The surface this binder covers is a stretch of β-strands rich in nonpolar and aromatic side chains, bordered by loops and dotted with charged groups. It belongs to a cupin 2 conserved barrel domain-containing protein from the Patescibacteria group, and the binder is a 71-residue miniprotein that meets it with two helices. Every structure and binding effect described here is computed, not measured.

Target sequence: MKLHKKFNHDLPGVHVWGERGEVDIRINFGTFRAGEVFHPDPKHYHNDRTTYFCVLDGMLIVEVEGKEIIVNQDAMLEVSSMEVYRTIGVGGQGCIFVVIGSHNKPSRIVVEN

Starting binder sequence: MSEEFTEEEKEELLAEKIAEFIDSFDKGFKKLRELKASGNEEDYKKAKKEFRQNMLKKVKELRELLNLLNQ

Computed backbone of the complex, before any changes:
């Protein structure tokens, strides 16, 4: 077993595991308490990555192809390659969630409004 | 008697669980890519269903760990 420790504060309450070049997947872990501010991602897609949103507690709000999707506890949202998406919020009670990407190479393609 | 975890112990237990995630999902994604490239659609569909079920199981295990660490 190899212990991977990587802590990255891209957003308050979000941690990233999986060092580039050593690990082929990406894991983001987010914890937001009630009343904590969530800053939406810009709209983006990947041409070669599948992205999974798994909610452990609370509610995550994701926009996919212009539609708001509510991801509840014990649910999983799969976003395919070429689908345009962004995380836009958490529920009023907060959210604990995991985002899993099928690879860990830089691949985000930002979409202008 | 309640068991208390230091912040360092909590971080180590979480990191170990994440290492298990990385190993499991990396193998799963490799299998899916290989099956998709092979053109065997039925095997790919079956493997993808199993992968999704395993992912949900692993995510539930993480929730259980987090609940334990907050006691």
């Amino acid at each position: 077993m190899k212990l991977h420790k990587k802590f990255n504060h891209d957003l308050p309450g979000v941690h990233v595991w999986g060092e580039r070049g050593e690990v082929d997947i990406r894991i983001n872990f987010g914890t937001f308490r009630a009343g904590e501010v969530f800053h939406p991602d810009p709209k983006h897609y990947h041409n070669d990555r599948t992205t999974y949103f798994c909610v452990l507690d609370g509610m995550l709000i994701v926009e996919v192809e212009g539609k708001e999707i509510i991801v509840n506890q014990d649910a999983m949202l799969e976003v395919s390659s070429m689908e345009v998406y962004r995380t836009i919020g958490v529920g009023g009670q907060g959210c604990i969630f995991v985002v899993i990407g099928s690879h860990n190479k830089p691949s985000r393609i930002v979409v202008e409004n | 008697m309640s068991e208390e975890f230091t912040e360092e112990e909590k971080e180590e237990l979480l990191a170990e669980k994440i290492a298990e995630f990385i190993d499991s999902f990396d193998k799963g994604f490799k299998k899916l890519r290989e099956l998709k490239a092979s053109g065997n659609e039925e095997d790919y569909k079956k493997a993808k269903k199993e992968f999704r079920q395993n992912m949900l199981k692993k995510v539930k295990e993480l929730r259980e760990l987090l609940n334990l660490l907050n006691q």

In the starting model, the binder's first helix lays L14 and I18 against target W17, then brings I22, F25 and F29 to the area around target I25. Its second helix covers target Y52, C54, L56 and M76, and forms salt bridges with target D74 and E78. Each candidate makes substitutions in the binder and is compared with the baseline, the best design up to that point.

## Candidate 1: K30S

K30S is predicted to diminish binding. Binder K30, on the first helix, only grazes target D24, and the serine version cannot be placed on the target with confidence. Charges attract even without close packing, so the lysine may help by offsetting the acidic D24, which a short, neutral serine cannot do.

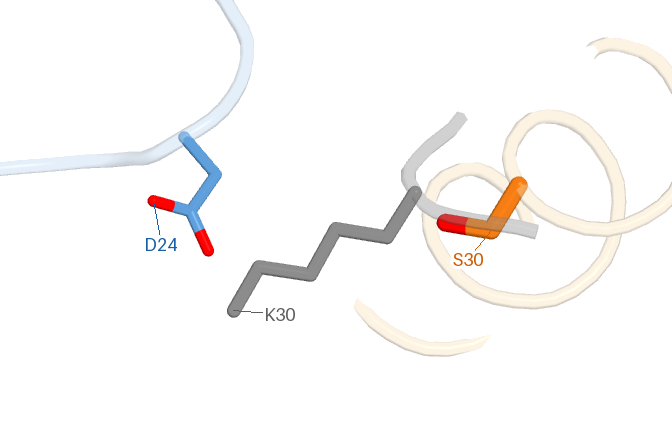
K30S beside target D24, with the old side chain in gray, the new one in orange and the target's residues in blue. Each close-up shows one of several predicted models, with close polar atoms joined by dashes; the text counts only contacts that most of the models share.

## Candidate 2: K30L

With K30L, the binder is predicted to bind much more weakly. Leucine restores some of the bulk that serine lacks, but offers target D24 only hydrocarbon, and again no reliable pose emerges. Both replacements remove the positive charge, which suggests that it matters. The faint original contact does not explain why leucine costs so much more.

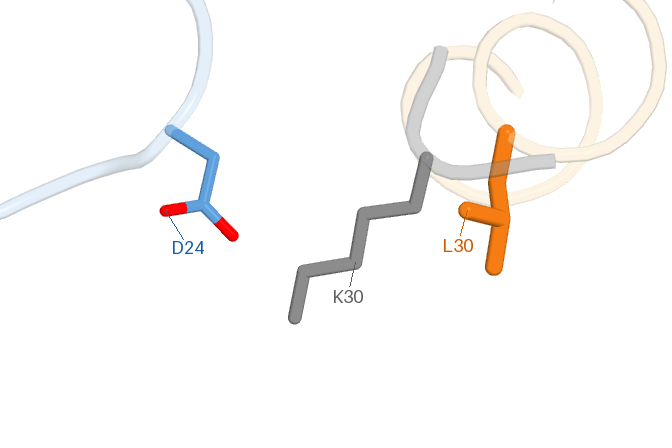
K30L near target D24.

## Candidate 3: I22V and Q53E

The pair I22V and Q53E is computed to be unfavorable. Binder I22 nestles among target H4, V23, I25 and I27, while binder Q53, on the second helix, has no lasting partner. Valine is one carbon shorter than isoleucine and could leave a gap in that cluster. The new negative charge might also contribute, and the complex is too uncertain to separate the two.

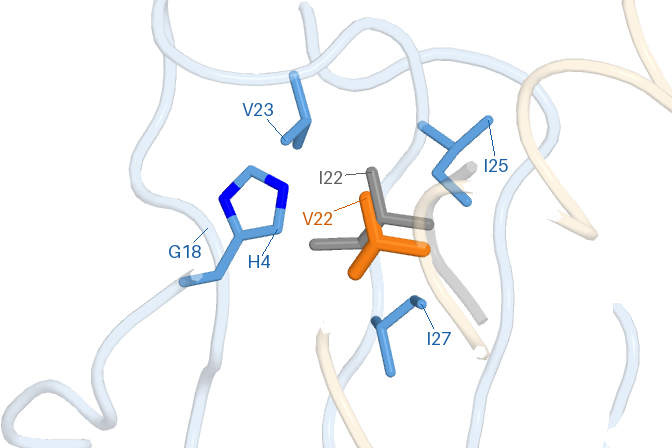
I22V among target H4, G18, V23, I25 and I27.

## Candidate 4: R33S

R33S is predicted to be damaging. In the baseline, binder R33 extends from the first helix just far enough to brush target S102, in a loop. The new model gives no dependable arrangement, but serine presumably lacks the reach of arginine, whose long side chain can carry hydrogen-bond donors out to the edge of an interface.

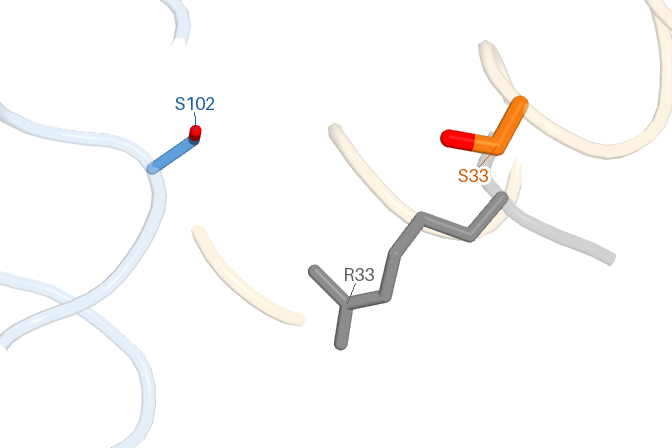
R33S near target S102.

## Candidate 5: I22V and F25L

Combining I22V with F25L is predicted to weaken binding. These binder positions lie about a helical turn apart and both lean on target I25, with F25 also meeting target I100. Both substitutions keep the nonpolar character but reduce the volume, so they may leave the shared patch underfilled. With no trustworthy pose, neither can be singled out.

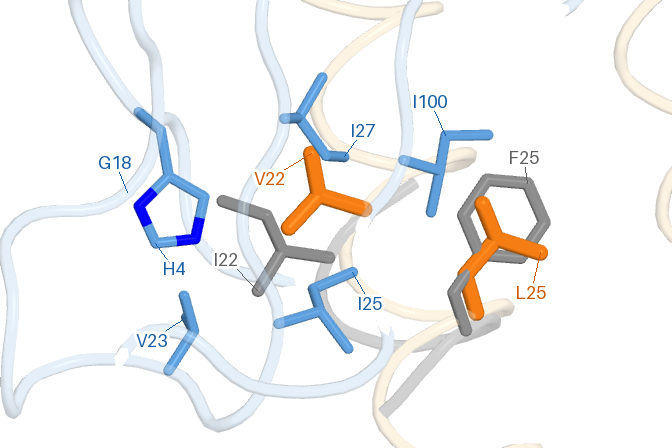
I22V and F25L with target H4, G18, V23, I25, I27 and I100.

## Candidate 6: A15M and I22V

A binder carrying A15M and I22V is predicted to bind more weakly. Binder A15 makes only glancing contact with target L3 and H4, and where the longer methionine would lie is unresolved. All three candidates containing I22V fall behind the baseline, which casts suspicion on shortening this well-surrounded side chain. The evidence is indirect, since valine is never tested alone.

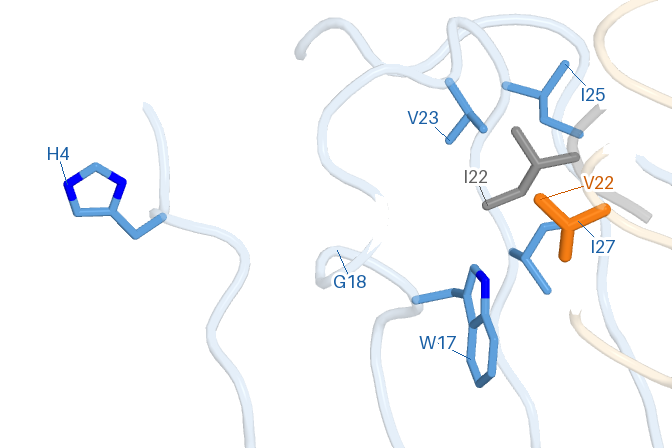
I22V with target H4, W17, G18, V23, I25 and I27.

## Candidate 7: F29E

F29E is computed to be unfavorable. The ring of binder F29 sits among target I25, Y52, I100 and S102, a largely nonpolar setting. Glutamate would remove that broad contact surface and introduce a charge that is costly to take out of water. This is a chemical inference, since the altered binder finds no well-defined position.

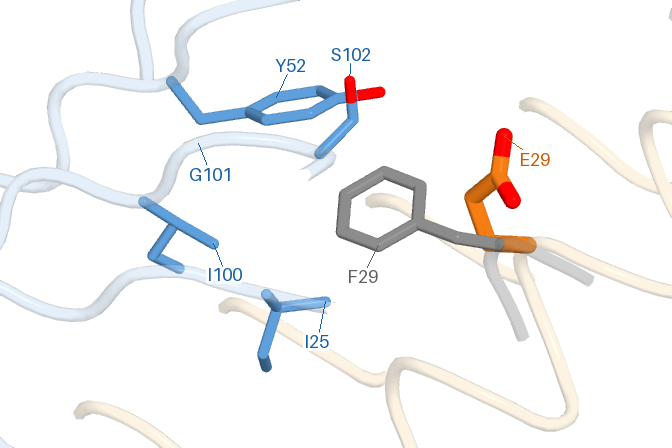
F29E among target I25, Y52, I100, G101 and S102.

## Candidate 8: F29W

F29W is predicted to diminish binding sharply. Tryptophan is aromatic like phenylalanine, yet the model no longer settles on a convincing complex. Its fused rings may be too large for the space between target I25, Y52 and I100, suggesting that this site is selective about shape as well as polarity.

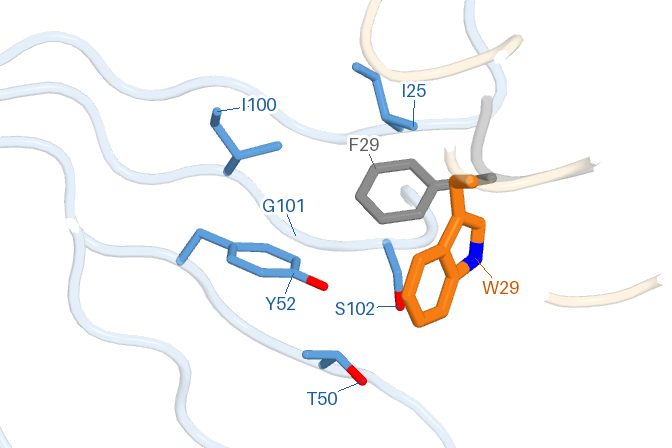
F29W with target I25, T50, Y52, I100, G101 and S102.

## Candidate 9: I18S and F29W

Together, I18S and F29W are predicted to be damaging. Binder I18 normally rests against target W17, and serine would give up most of that nonpolar contact while the bulky tryptophan is again present at binder position 29. The setback is smaller than for F29W alone, but both poses are unreliable, so this is poor evidence that serine helps.

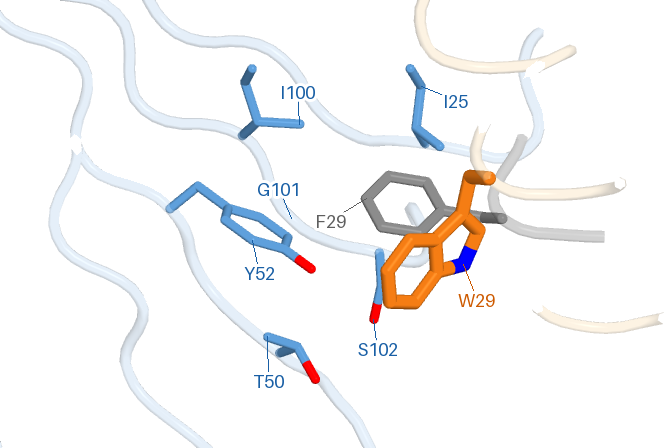
F29W, from the pair with I18S, near target I25, T50, Y52, I100, G101 and S102.

## Candidate 10: F51Y and R63Q

The F51Y and R63Q candidate is predicted to bind more weakly. Both sites are on the binder's second helix: F51 touches target Y52, and R63 lies along target L56 while forming a salt bridge with target D74. Glutamine cannot keep that charge pair, and tyrosine adds a hydroxyl that needs water or a hydrogen-bond partner. Either could be responsible, and the uncertain model cannot distinguish them.

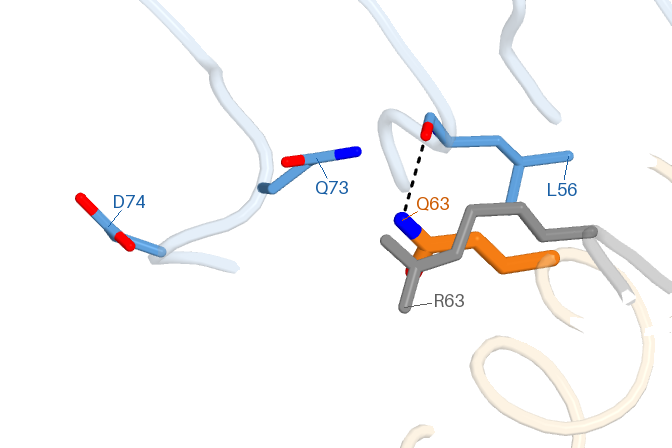
R63Q near target L56, Q73 and D74.

## Candidate 11: F29I

F29I is computed to be strongly unfavorable. Isoleucine is thoroughly hydrophobic, but its short, branched shape probably cannot span target I25, Y52 and I100 as a flat ring does. No credible pose is found. Being nonpolar appears insufficient at this binder position.

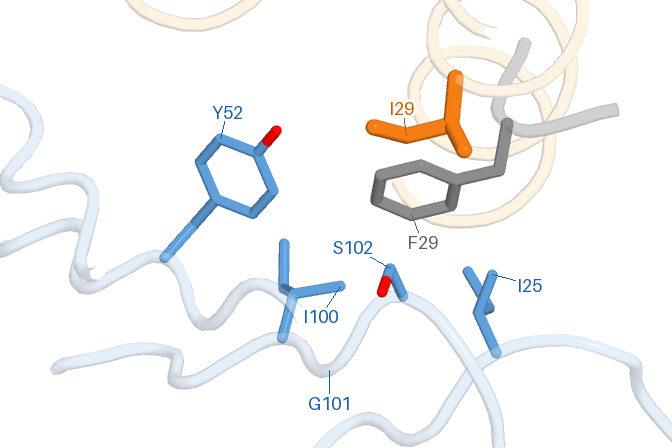
F29I with target I25, Y52, I100, G101 and S102.

## Candidate 12: F29Q and S38A

Introducing F29Q and S38A is predicted to diminish binding. Binder S38 has no consistent contact with the target, whereas glutamine at position 29 exchanges the ring beside target Y52 and I100 for a flexible, polar amide. The other results at 29 make F29Q the likelier cause, although the placement is unresolved and the two effects are not isolated.

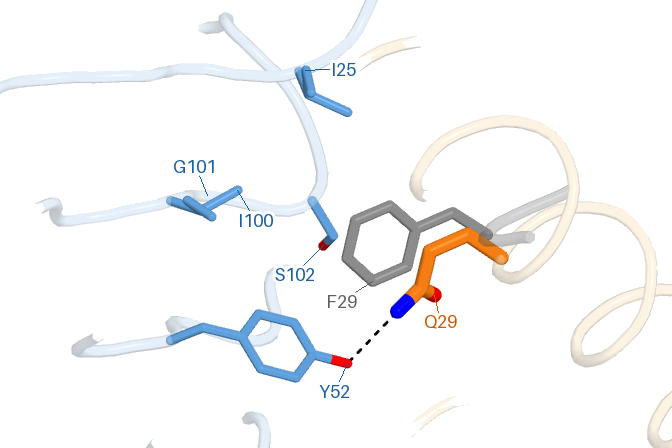
F29Q among target I25, Y52, I100, G101 and S102.

## Candidate 13: F29I and R52T

F29I paired with R52T is predicted to be damaging. Besides losing the ring at 29, the binder loses R52, which lies against target M76 and forms a salt bridge with target E78. Threonine is too short to copy the first role well and lacks the charge for the second. The decline is milder than with F29I alone, a difference these poorly defined complexes do not explain.

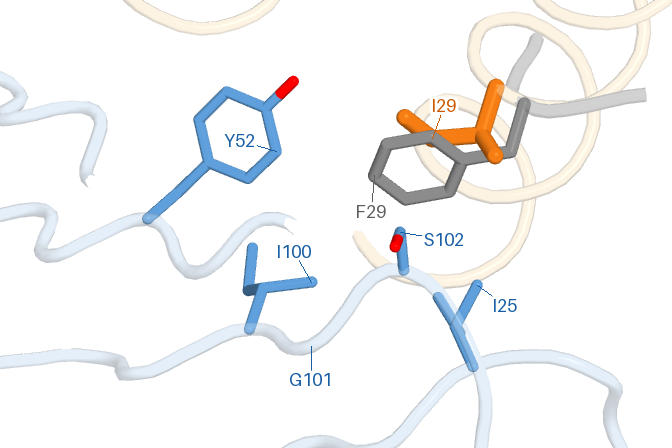
F29I, from the pair with R52T, near target I25, Y52, I100, G101 and S102.

## Candidate 14: D26I and K30N

With D26I and K30N, binding is predicted to be much weaker. Both binder positions face target D24. Replacing D26 removes a negative charge close to that aspartate, but replacing K30 removes the neighboring positive charge, as in the first two candidates. Isoleucine's branched bulk could also be awkward here. The binder has no clear placement, so the loss cannot be divided between them.

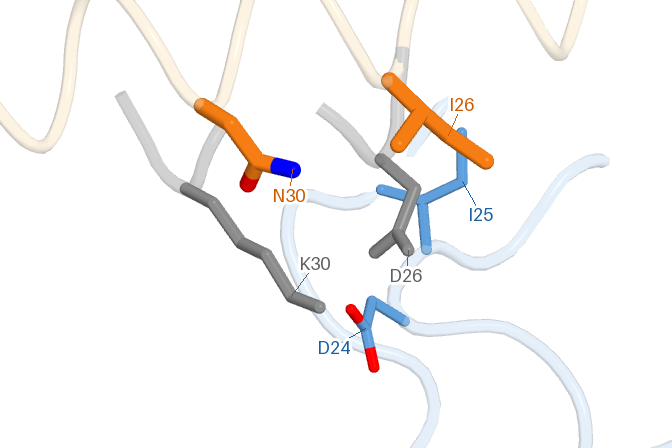
D26I and K30N near target D24 and I25.

## Candidate 15: D26A

D26A is predicted to boost binding. Binder D26 holds its carboxylate close to that of target D24, whereas alanine is uncharged and lightly touches target I25. Elsewhere, binder E16 gains a contact with target M1.

Alanine adds little surface, so the likely benefit is relief of repulsion, perhaps helped by its preference for helices. Unlike the previous candidate, this one uses a small replacement and retains binder K30. D26A is carried forward into the new baseline.

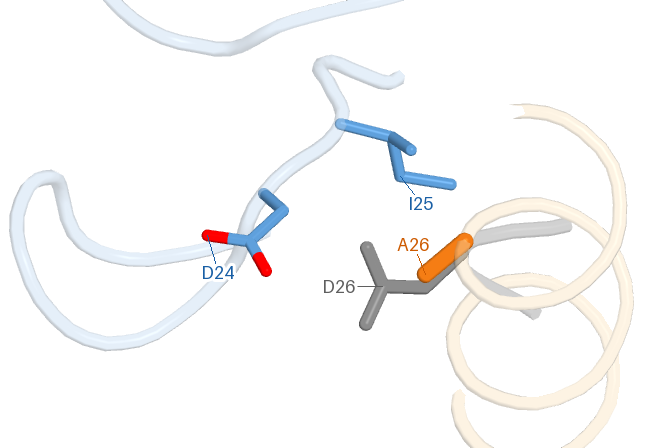
D26A beside target D24 and I25.

## Candidate 16: E11I and M55I

Adding E11I and M55I is predicted to be highly advantageous. Binder E11, early in the first helix, has no stable target contact, but isoleucine there settles against target H15 and T31. On the second helix, binder M55 touches target Y52, C54, M76 and I100, and its replacement keeps all of these except C54.

The first helix also changes partners. Binder L14, A15 and I18 now meet the target's own F29, a strand residue distinct from binder F29. In exchange, binder E16 and A19 leave target M1, and binder F21 leaves target I27.

One plausible reading is that I11 anchors the helix on a further patch of sheet, while the less flexible I55 preserves the central packing. Neither is tested alone, so the credit belongs to the pair. Both join D26A in the baseline.

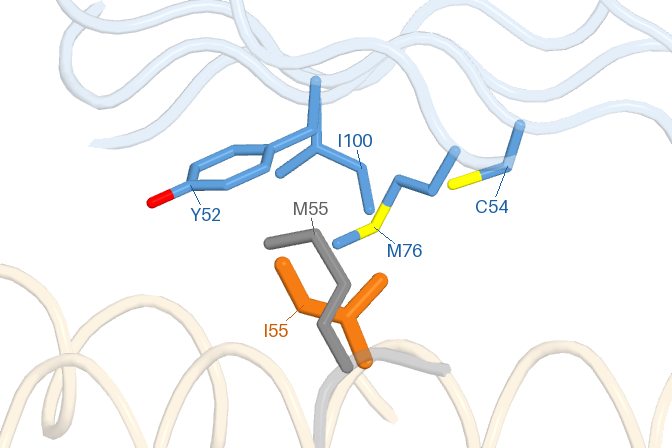
M55I with target Y52, C54, M76 and I100.

## Candidate 17: F29Y

F29Y is predicted to make the binder bind far more weakly. In the current baseline, binder F29 is surrounded by target I25, Y52, I100, G101 and S102. Tyrosine adds only a hydroxyl, yet the pose becomes unreliable. That group may lack room or a hydrogen-bond partner, in keeping with a site fitted closely to an unmodified phenyl ring.

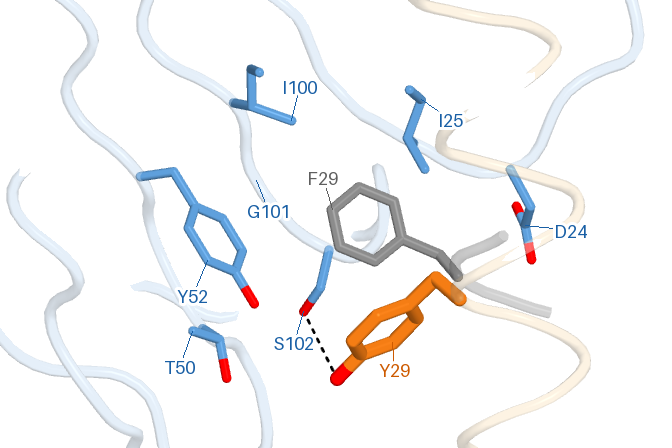
F29Y with target D24, I25, T50, Y52, I100, G101 and S102.

## Candidate 18: R33K and V59M

The combination of R33K and V59M is computed to be very unfavorable. Binder R33 now donates a hydrogen bond to the backbone of target S102, and lysine, despite having the same charge, keeps no regular contact. Binder V59 touches target C54, while methionine spreads across target C54, V55, L56, D74, A75 and M76.

The whole binder shifts. Its F21 gains target C54 and V98, and its I22 gains target I27, but its I11 loses target H15 and T31, and its L14 loses target F29. Methionine may push the binder out of position, or losing the arginine may loosen it. In either case, more contacts at one residue need not make a better interface.

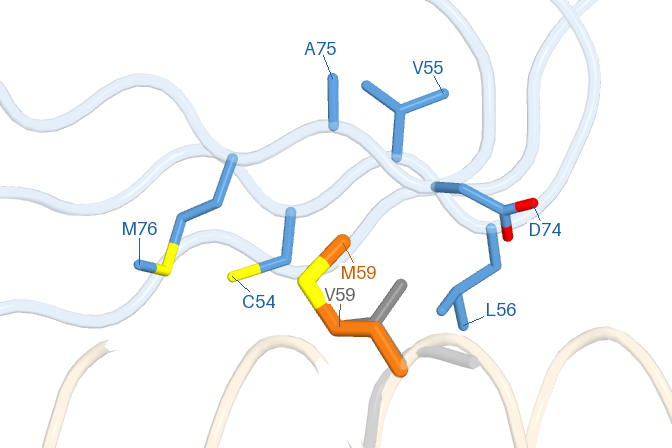
V59M with target C54, V55, L56, D74, A75 and M76.

## What the target wants from a binder

The best design overall is candidate 16, carrying E11I, D26A and M55I. It is predicted to bind much more tightly than the starting design, and its interface is modelled with confidence.

Final binder sequence: MSEEFTEEEKIELLAEKIAEFIDSFAKGFKKLRELKASGNEEDYKKAKKEFRQNILKKVKELRELLNLLNQ

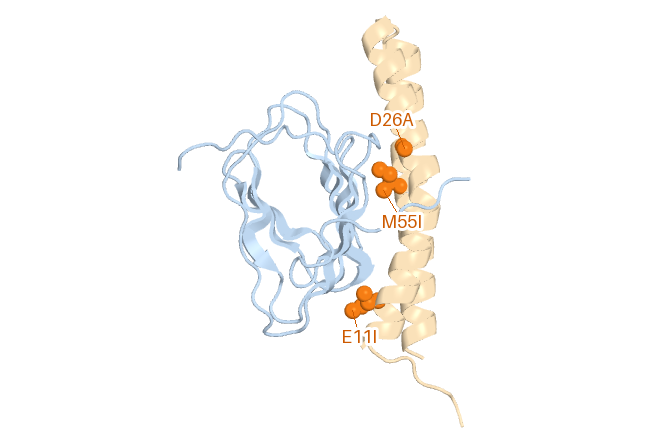
The final complex, with the target in pale blue, the binder in pale orange and the side chains that differ from the start as orange spheres.

The predictions favor a long nonpolar stripe on the binder's first helix. Binder I11 covers target H15 and T31, while binder L14, A15 and I18 gather around target F29. Binder I22 lies against target H4, W17 and I25, and binder F25 against target I25 and I100. The clearest preference is for phenylalanine at binder position 29, where every alternative tried is computed to be unfavorable, although glutamine appears only in a pair.

On the second helix, the favored design sets binder F51, I55, L56 and V59 over target Y52, C54, M76 and I100, with binder L62 and L66 against target L56. Polar groups secure the margins. Binder K48 and R52 pair with target E78, binder E12 pairs with target K6, and binder D23 hydrogen-bonds to target H4. Binder R33 reaches the backbone of target S102, and binder R63 that of target V55 and Q73. Most of these roles rest on the modelled structure or on paired substitutions.

Near target D24, the predictions favor a small, neutral residue at binder position 26 and lysine at 30. They argue against an acid at 26, against replacing binder F29, K30 or R33 and, less directly, against shrinking the side chain at binder position 22 or enlarging the one at 59.